Single edits to a minibinder against an HPt domain-containing protein

A tryptophan near the end of the chain is the most distinctive residue of the site considered here, which otherwise lies mostly along helices. The target is an HPt domain-containing protein from Planktothricoides, possibly just one domain of it. All structures and changes in binding described here are computed, and none has been measured.

Target sequence: MINPHRWAEISGGDKAFEIKLLAIYLEQTEGYLADLKKGLINYYAVLVAKLAHQIKGASANVGIEDIAEIARSLQANAKSHHIKVADGLIGELNQLNSLLQQLKNYVADLKLRNGSSAEYREHLGKISRWQTT

Starting binder, of 75 residues: MKAKVLGVRIRPIKDENGNPVDLLITIIFLAKDDDGDPSFYVKPVRIKGFKVLNEEDKKKAEKIADEIVKEIEKQ

In silico complex, binder last:
């Protein structure tokens, strides 16, 4: 699910930061997925492909490779003229929903193991949070 | 849309003995991709040899992070 080499590069093992990063990722990606579902219902293939691309990019940047691969496939299938075969695209959408739920459960487990729920959803447009330890 | 920084993390990278050796600045931001669509980015910036040993070094590191944020938000 999460690429450990990418996470070492990003966080250096700072679990509070990892939880915060995953919370931001989940908020953005759930938003993309909701809009993707609307595009699918309305047969907007270009919009579906664009939103799948955004999910792929965000997931790859964080190192969540399973979600990135399904999003890549969804983007490719939406770009083909086969959007009329909605059952295949709905299947991939359901896979994305399932993996996002698994990731939400994983984040909940991280919070329990690390004993802190404070500041996980805080969006800091501000500079600097020093790691004191 | 212009780039929007969502979060910044500054931390020293330490060797196996706990001595600082590098600085890592990680920026989380939204920006347009090559196709003009909003996209989510996590950018680590490693400054090799920057050792944070005192409060003056922390202030320098914060200034560097501020400048990186300004460059990202210009785009």
């Amino acid at each position: 699910m999460i690429n450990p080499h990418r996470w070492a590069e990003i966080s250096g093992g700072d679990k509070a930061f990892e939880i915060k990063l995953l919370a931001i990722y989940l908020e953005q990606t759930e938003g993309y997925l909701a809009d993707l579902k609307k595009g699918l219902i309305n047969y907007y293939a270009v919009l579906v492909a664009k939103l799948a691309h955004q999910i792929k990019g965000a997931s790859a940047n964080v190192g969540i490779e399973d979600i990135a691969e399904i999003a890549r496939s969804l983007q490719a299938n939406a770009k083909s003229h086969h959007i009329k075969v909605a059952d295949g695209l709905i299947g991939e959408l359901n896979q994305l929903n399932s993996l996002l739920q698994q990731l939400k459960n994983y984040v909940a487990d991280l919070k329990l193991r690390n004993g802190s729920s404070a500041e996980y959803r805080e969006h800091l447009g501000k500079i600097s949070r020093w790691q004191t330890t | 849309m212009k780039a929007k920084v969502l979060g910044v993390r500054i931390r020293p990278i330490k060797d196996e003995n706990g001595n600082p050796v590098d600085l890592l600045i990680t920026i989380i931001f939204l920006a347009k991709d090559d196709d003009g669509d909003p996209s989510f980015y996590v950018k680590p910036v490693r400054i090799k040899g920057f050792k944070v040993l005192n409060e003056e070094d922390k202030k320098k590191a914060e200034k560097i992070a501020d400048e990186i944020v300004k460059e990202i938000e210009k785009q």

Each mutant carries one edit to the binder and is compared with the reference, the best design up to that point. The first reference is the starting binder, which the model cannot place on the target with confidence.

(1) Ile10Met changes a residue in the binder's first strand that has no assignable contacts. By the model, the mutant is about as likely to bind as the reference. Its placement remains uncertain, so exchanging one hydrophobic side chain for another seems to supply no anchor.

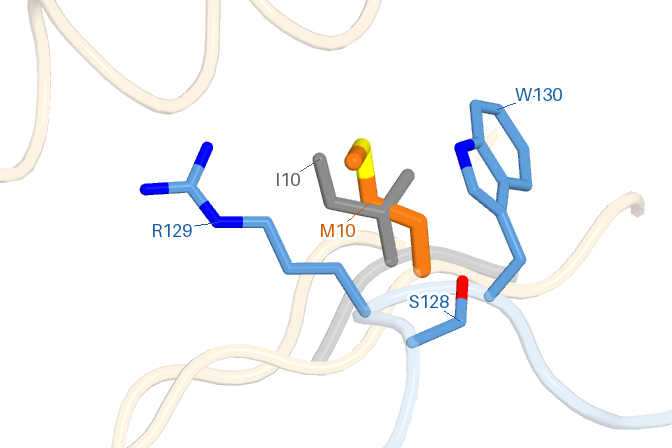
Ile10Met beside target Ser128, Arg129 and Trp130, with the old side chain in gray, the new one in orange and target residues in blue. Each close-up shows one of several predicted models, with close polar atoms joined by dashes; the text follows the consensus of the predictions, so the two can differ.

(2) Leu30Tyr alters the second strand, where the leucine likewise has no known partner. The predicted likelihood of binding hardly moves. Even with the added ring and hydroxyl, the binder finds no settled position.

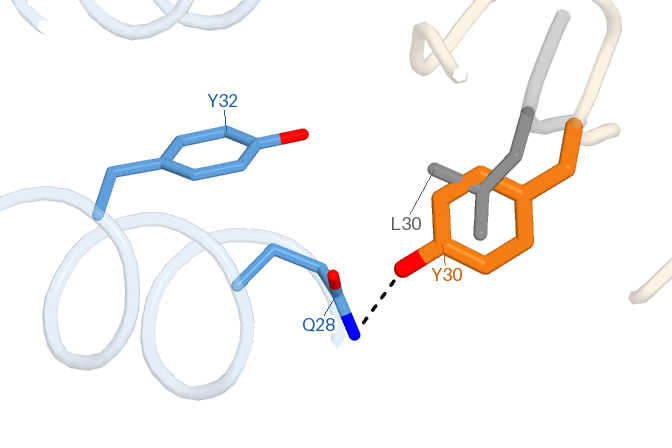
Leu30Tyr with target Gln28 and Tyr32.

(3) Ile10Glu puts a negative charge in place of the isoleucine, whose contacts are still undefined. The model rates this mutant more likely to bind, and it becomes the reference. The binder now has a defined position, with Glu10 forming a salt bridge to target Arg129. Since methionine made no difference here, the charge pairing is probably what helps.

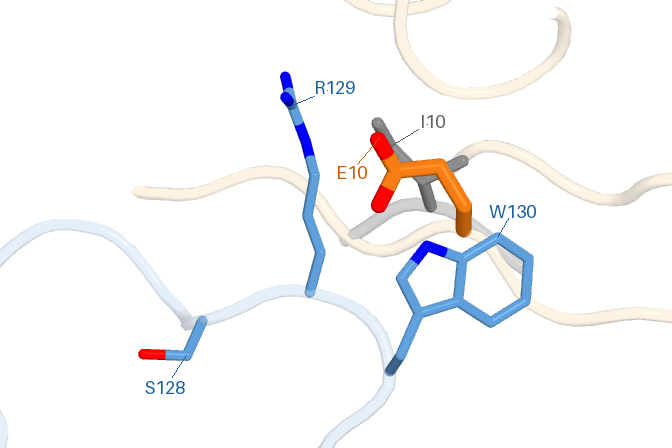
Ile10Glu with target Ser128, Arg129 and Trp130.

(4) Ala61Ile enlarges a residue of the binder's helix that makes no lasting contact with the target. Binding is predicted to be about as likely as before. The isoleucine also finds no steady partner, so its bulk apparently goes unused.

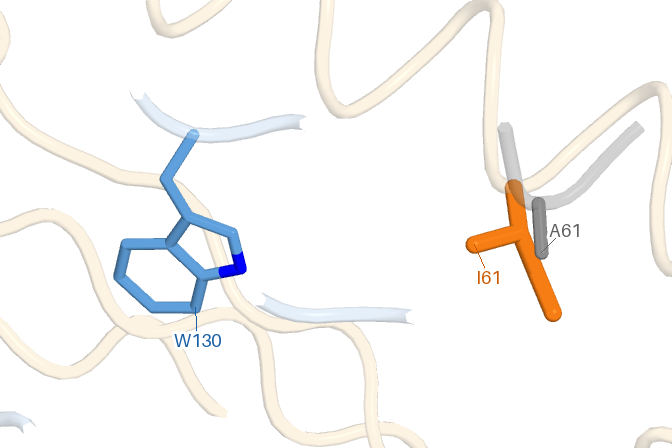
Ala61Ile with target Trp130.

(5) Pro44Lys replaces a proline in the third strand that rests against target Glu9. The mutant is far less likely to bind, by the model. Although lysine could in principle pair with that glutamate, the binder loses its defined position. The compact, rigid proline may provide a fit that a long, flexible side chain cannot.

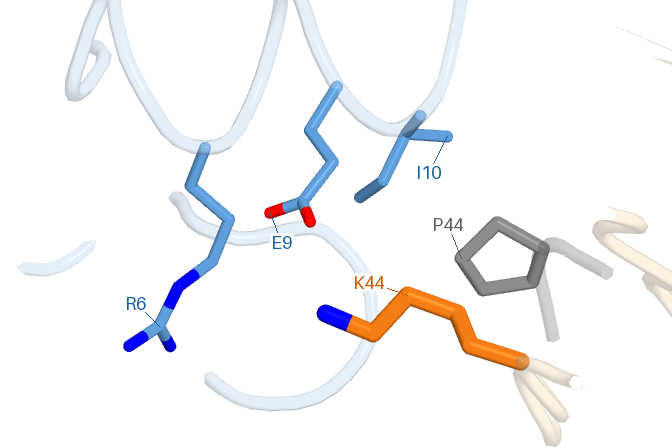
Pro44Lys with target Arg6, Glu9 and Ile10.

(6) Leu6Asp changes a first-strand leucine that only grazes target Ile24, Lys126 and Ile127. Binding becomes less likely in the model, and the placement is no longer reliable. Such light contacts hardly explain the loss, though a carboxylate may be unwelcome near the isoleucines, and aspartate tends to suit strands poorly.

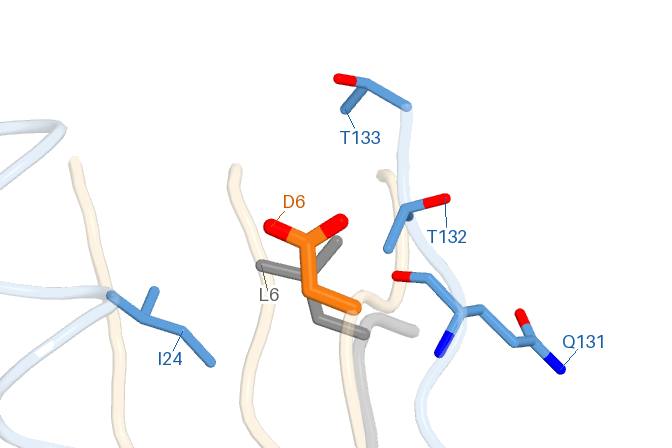
Leu6Asp with target Ile24, Gln131, Thr132 and Thr133.

(7) Val42Thr affects a third-strand valine that lies against target Ile10 and Leu21, while its backbone hydrogen-bonds to target Arg6 and Asn61. The model finds the mutant less likely to bind. Threonine keeps these contacts and adds hydrogen bonds to Arg6 and Asn61, including the latter's backbone, but binder Arg11 loses its packing against target Gly12. The new bonds probably fail to repay the cost of placing a hydroxyl beside hydrophobic residues.

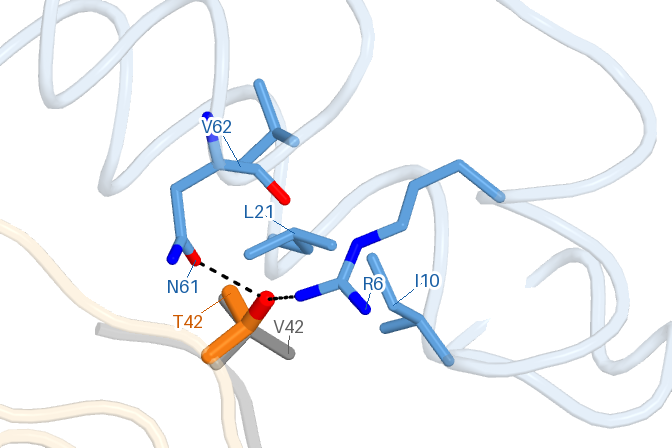
Val42Thr with target Arg6, Ile10, Leu21, Asn61 and Val62.

(8) Phe40Gln replaces a third-strand ring that sits among target Leu21, Ile24, Tyr25, Ala58 and Val62. The predicted likelihood of binding falls sharply, and the model can no longer place the binder securely. These target residues form a largely hydrophobic pocket, which a polar amide presumably cannot fill as the ring does.

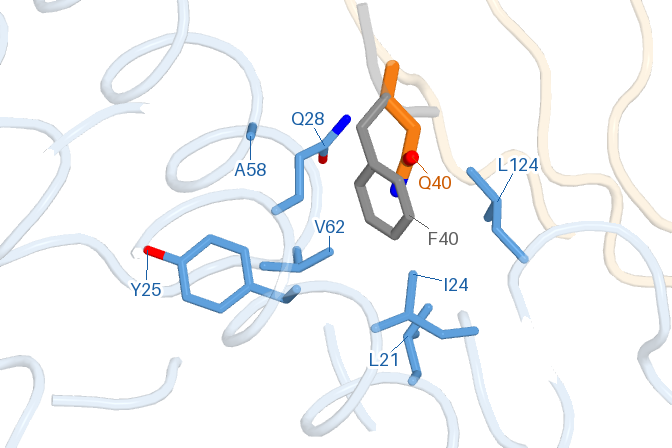
Phe40Gln with target Leu21, Ile24, Tyr25, Ala58 and Val62.

(9) Thr26Phe exchanges a second-strand threonine that hydrogen-bonds to the backbone of target Ile10 and nestles against that residue and target Phe17. By the model, the mutant is much less likely to bind. No dependable arrangement remains. Phenylalanine lacks the hydroxyl and is probably too large for the space, although this edit cannot separate the two effects.

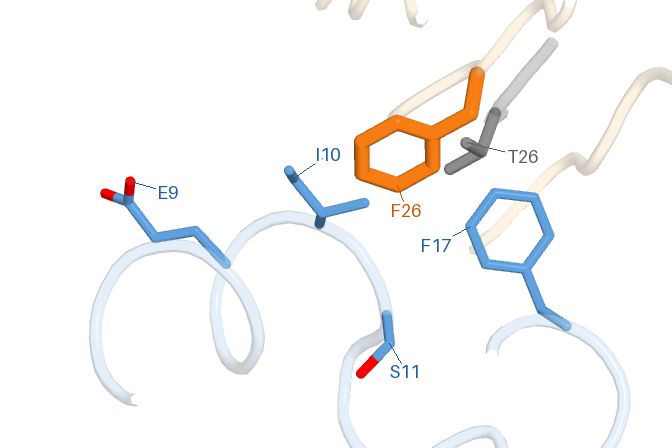
Thr26Phe with target Glu9, Ile10, Ser11 and Phe17.

(10) Asp35Gly removes a loop side chain that just brushes target His53. The model's estimate of binding is essentially unchanged. Glycine makes no steady contact, which suggests that the aspartate contributes little.

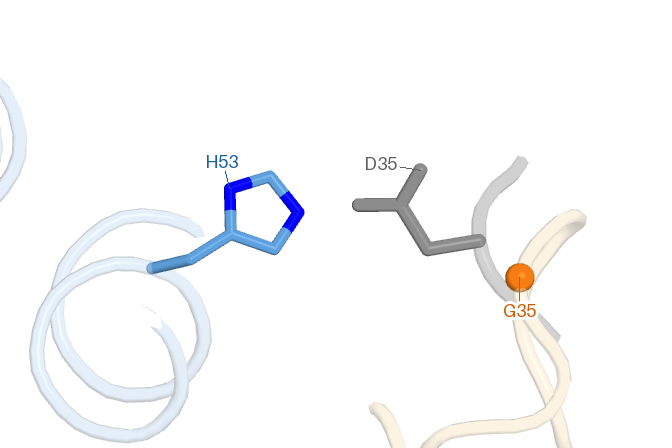
Asp35Gly with target His53.

(11) Arg11Leu replaces a first-strand arginine that lies against target Gly12 and Asp14 and hydrogen-bonds to the backbone of Gly12. This mutant is far more likely to bind, by the model, and takes over as the reference. Leucine still covers Gly12, and binder Arg9 gains hydrogen bonds to the backbone of target Ile10 and Ser11. A shorter, uncharged neighbour may let Arg9 settle against the target, so part of the benefit could be indirect.

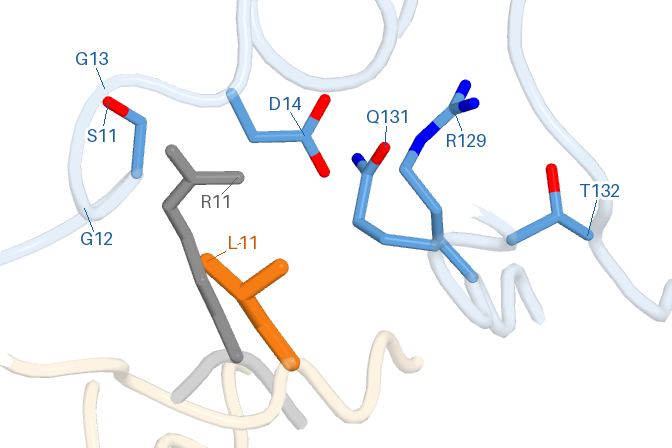
Arg11Leu with target Ser11, Gly12, Gly13 and Asp14.

(12) Gly7Tyr adds a side chain to a first-strand position with no persistent target contact. Binding becomes more likely in the model, and the edit is carried forward. The tyrosine lies against target Phe17, Lys20 and Ile24, while binder Pro44 gains contact with target Ile10. The ring probably covers nonpolar surface, including the lysine's hydrocarbon stem, that glycine leaves bare.

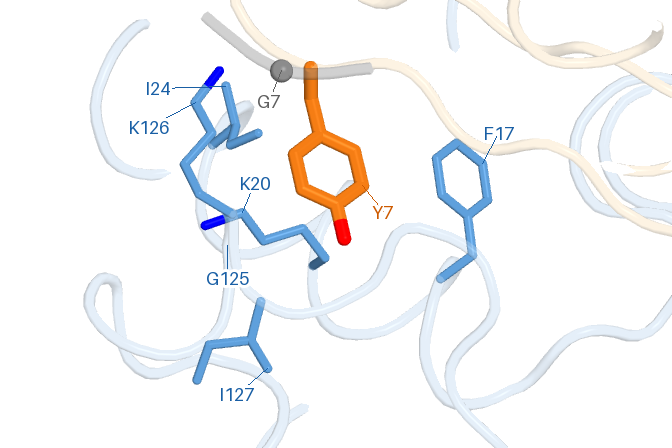
Gly7Tyr with target Phe17, Lys20 and Ile24.

(13) Pro44His changes the proline that now touches both Glu9 and Ile10 of the target. The model judges binding far less likely and loses confidence in the binder's position. Histidine and lysine differ in shape, yet both are larger and more polar than proline and neither constrains the backbone as it does. Any of these shared features could explain the losses.

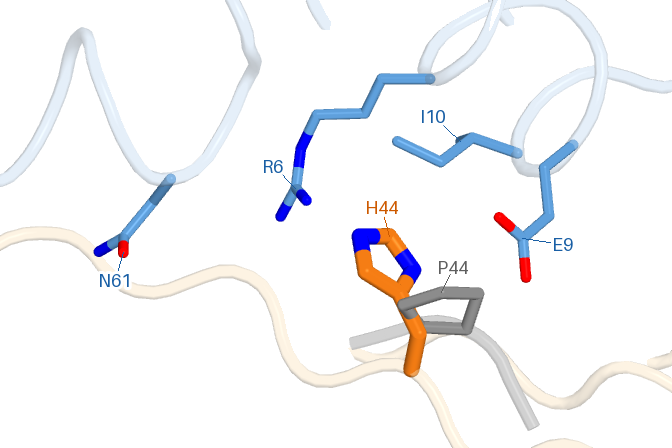
Pro44His with target Arg6, Glu9, Ile10 and Asn61.

(14) Pro38Ile replaces a third-strand proline whose backbone hydrogen-bonds to target Gln54. The mutant is predicted to be roughly as likely to bind as the reference. The bond survives, as might be expected of one made by the backbone. Binder Asp37 loses its salt bridge to target Lys50 and its contact with Gln54, and binder Val42 parts from target Leu21, with no evident net cost.

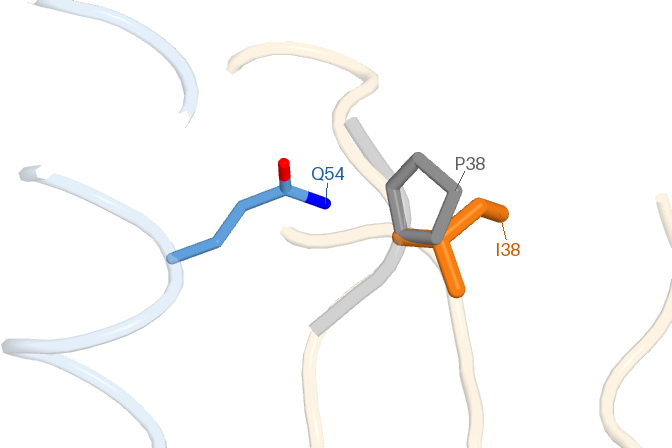
Pro38Ile with target Gln54.

(15) Val5Ile lengthens a first-strand residue that has no regular partner on the target. By the model, binding is neither more nor less likely to any clear degree. Isoleucine stays out of contact too, and binder Val42 again loses touch with target Leu21, suggesting that this one contact is dispensable.

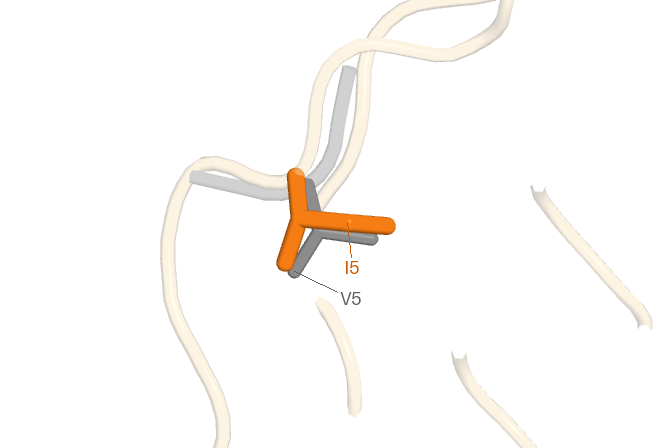
Val5Ile, with no target residue close enough to be drawn.

(16) Ile13Val shortens a first-strand side chain that only skims target Gly12. The modelled chance of binding stays about level. Valine no longer makes steady contact, so that touch was probably marginal.

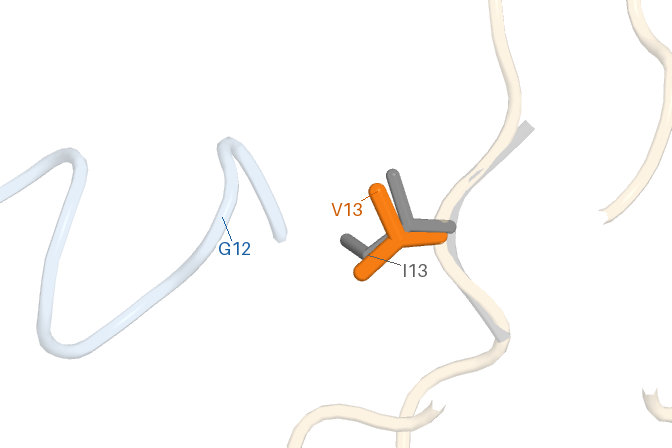
Ile13Val with target Gly12.

(17) Lys74Asn removes a charge near the end of the binder's helix, where the lysine has no stable target contact. The model sees little difference in the likelihood of binding. Asparagine is equally uninvolved, consistent with a position away from the interface.

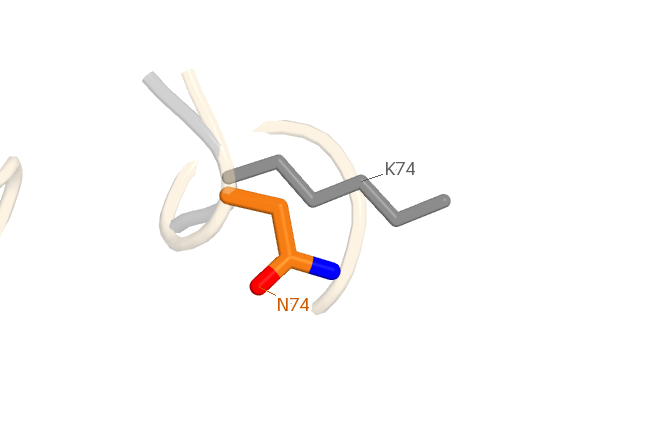
Lys74Asn, with no target residue close enough to be drawn.

The best design overall is the mutant from paragraph 12, which combines Ile10Glu, Arg11Leu and Gly7Tyr. By the model, it is far more likely to bind than the starting binder, and its interface is predicted with confidence.

Final sequence: MKAKVLYVRELPIKDENGNPVDLLITIIFLAKDDDGDPSFYVKPVRIKGFKVLNEEDKKKAEKIADEIVKEIEKQ

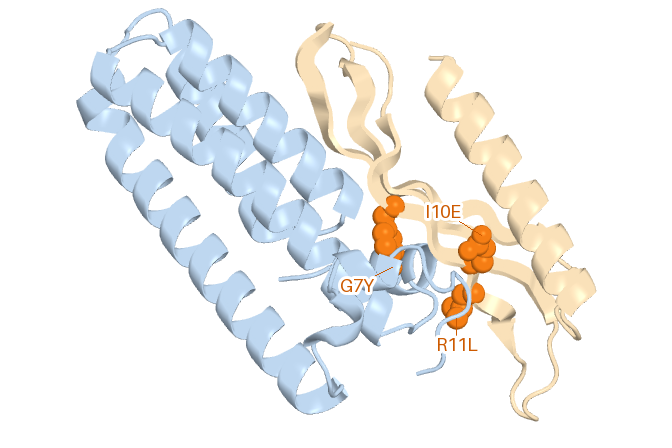
The whole final complex, with the target in pale blue, the binder in pale orange and the side chains that differ from the start as orange spheres.

For this target, the predictions favor a binder whose strands lay hydrophobic side chains across the helices. At the centre, they favor an aromatic ring at binder position 40, in the pocket around target Leu21, Tyr25 and Val62, and another at position 7, against target Phe17, Lys20 and Ile24. Compact residues suit the surroundings of target Ile10: threonine at binder position 26 for its hydrogen bond, nonpolar valine at 42 and proline at 44.

Toward the edges, the predictions favor glutamate at binder position 10, opposite target Arg129, and leucine at 11, over target Gly12, with binder Arg9 bonding to the nearby target backbone and pairing with Asp14. In the final model, target Trp130 is surrounded by binder Glu10, Pro12, Val52, Lys58, Ala61 and Glu62, though no mutant isolates the value of that packing.

The changes to avoid, by the model, are polar replacements at binder positions 40 and 42, aspartate at 6, a bulky ring at 26 and larger polar residues at 44. The edits tried at positions with faint or absent contacts otherwise offer little unless they reach new surface, and extra hydrogen bonds are not in themselves predicted to improve binding.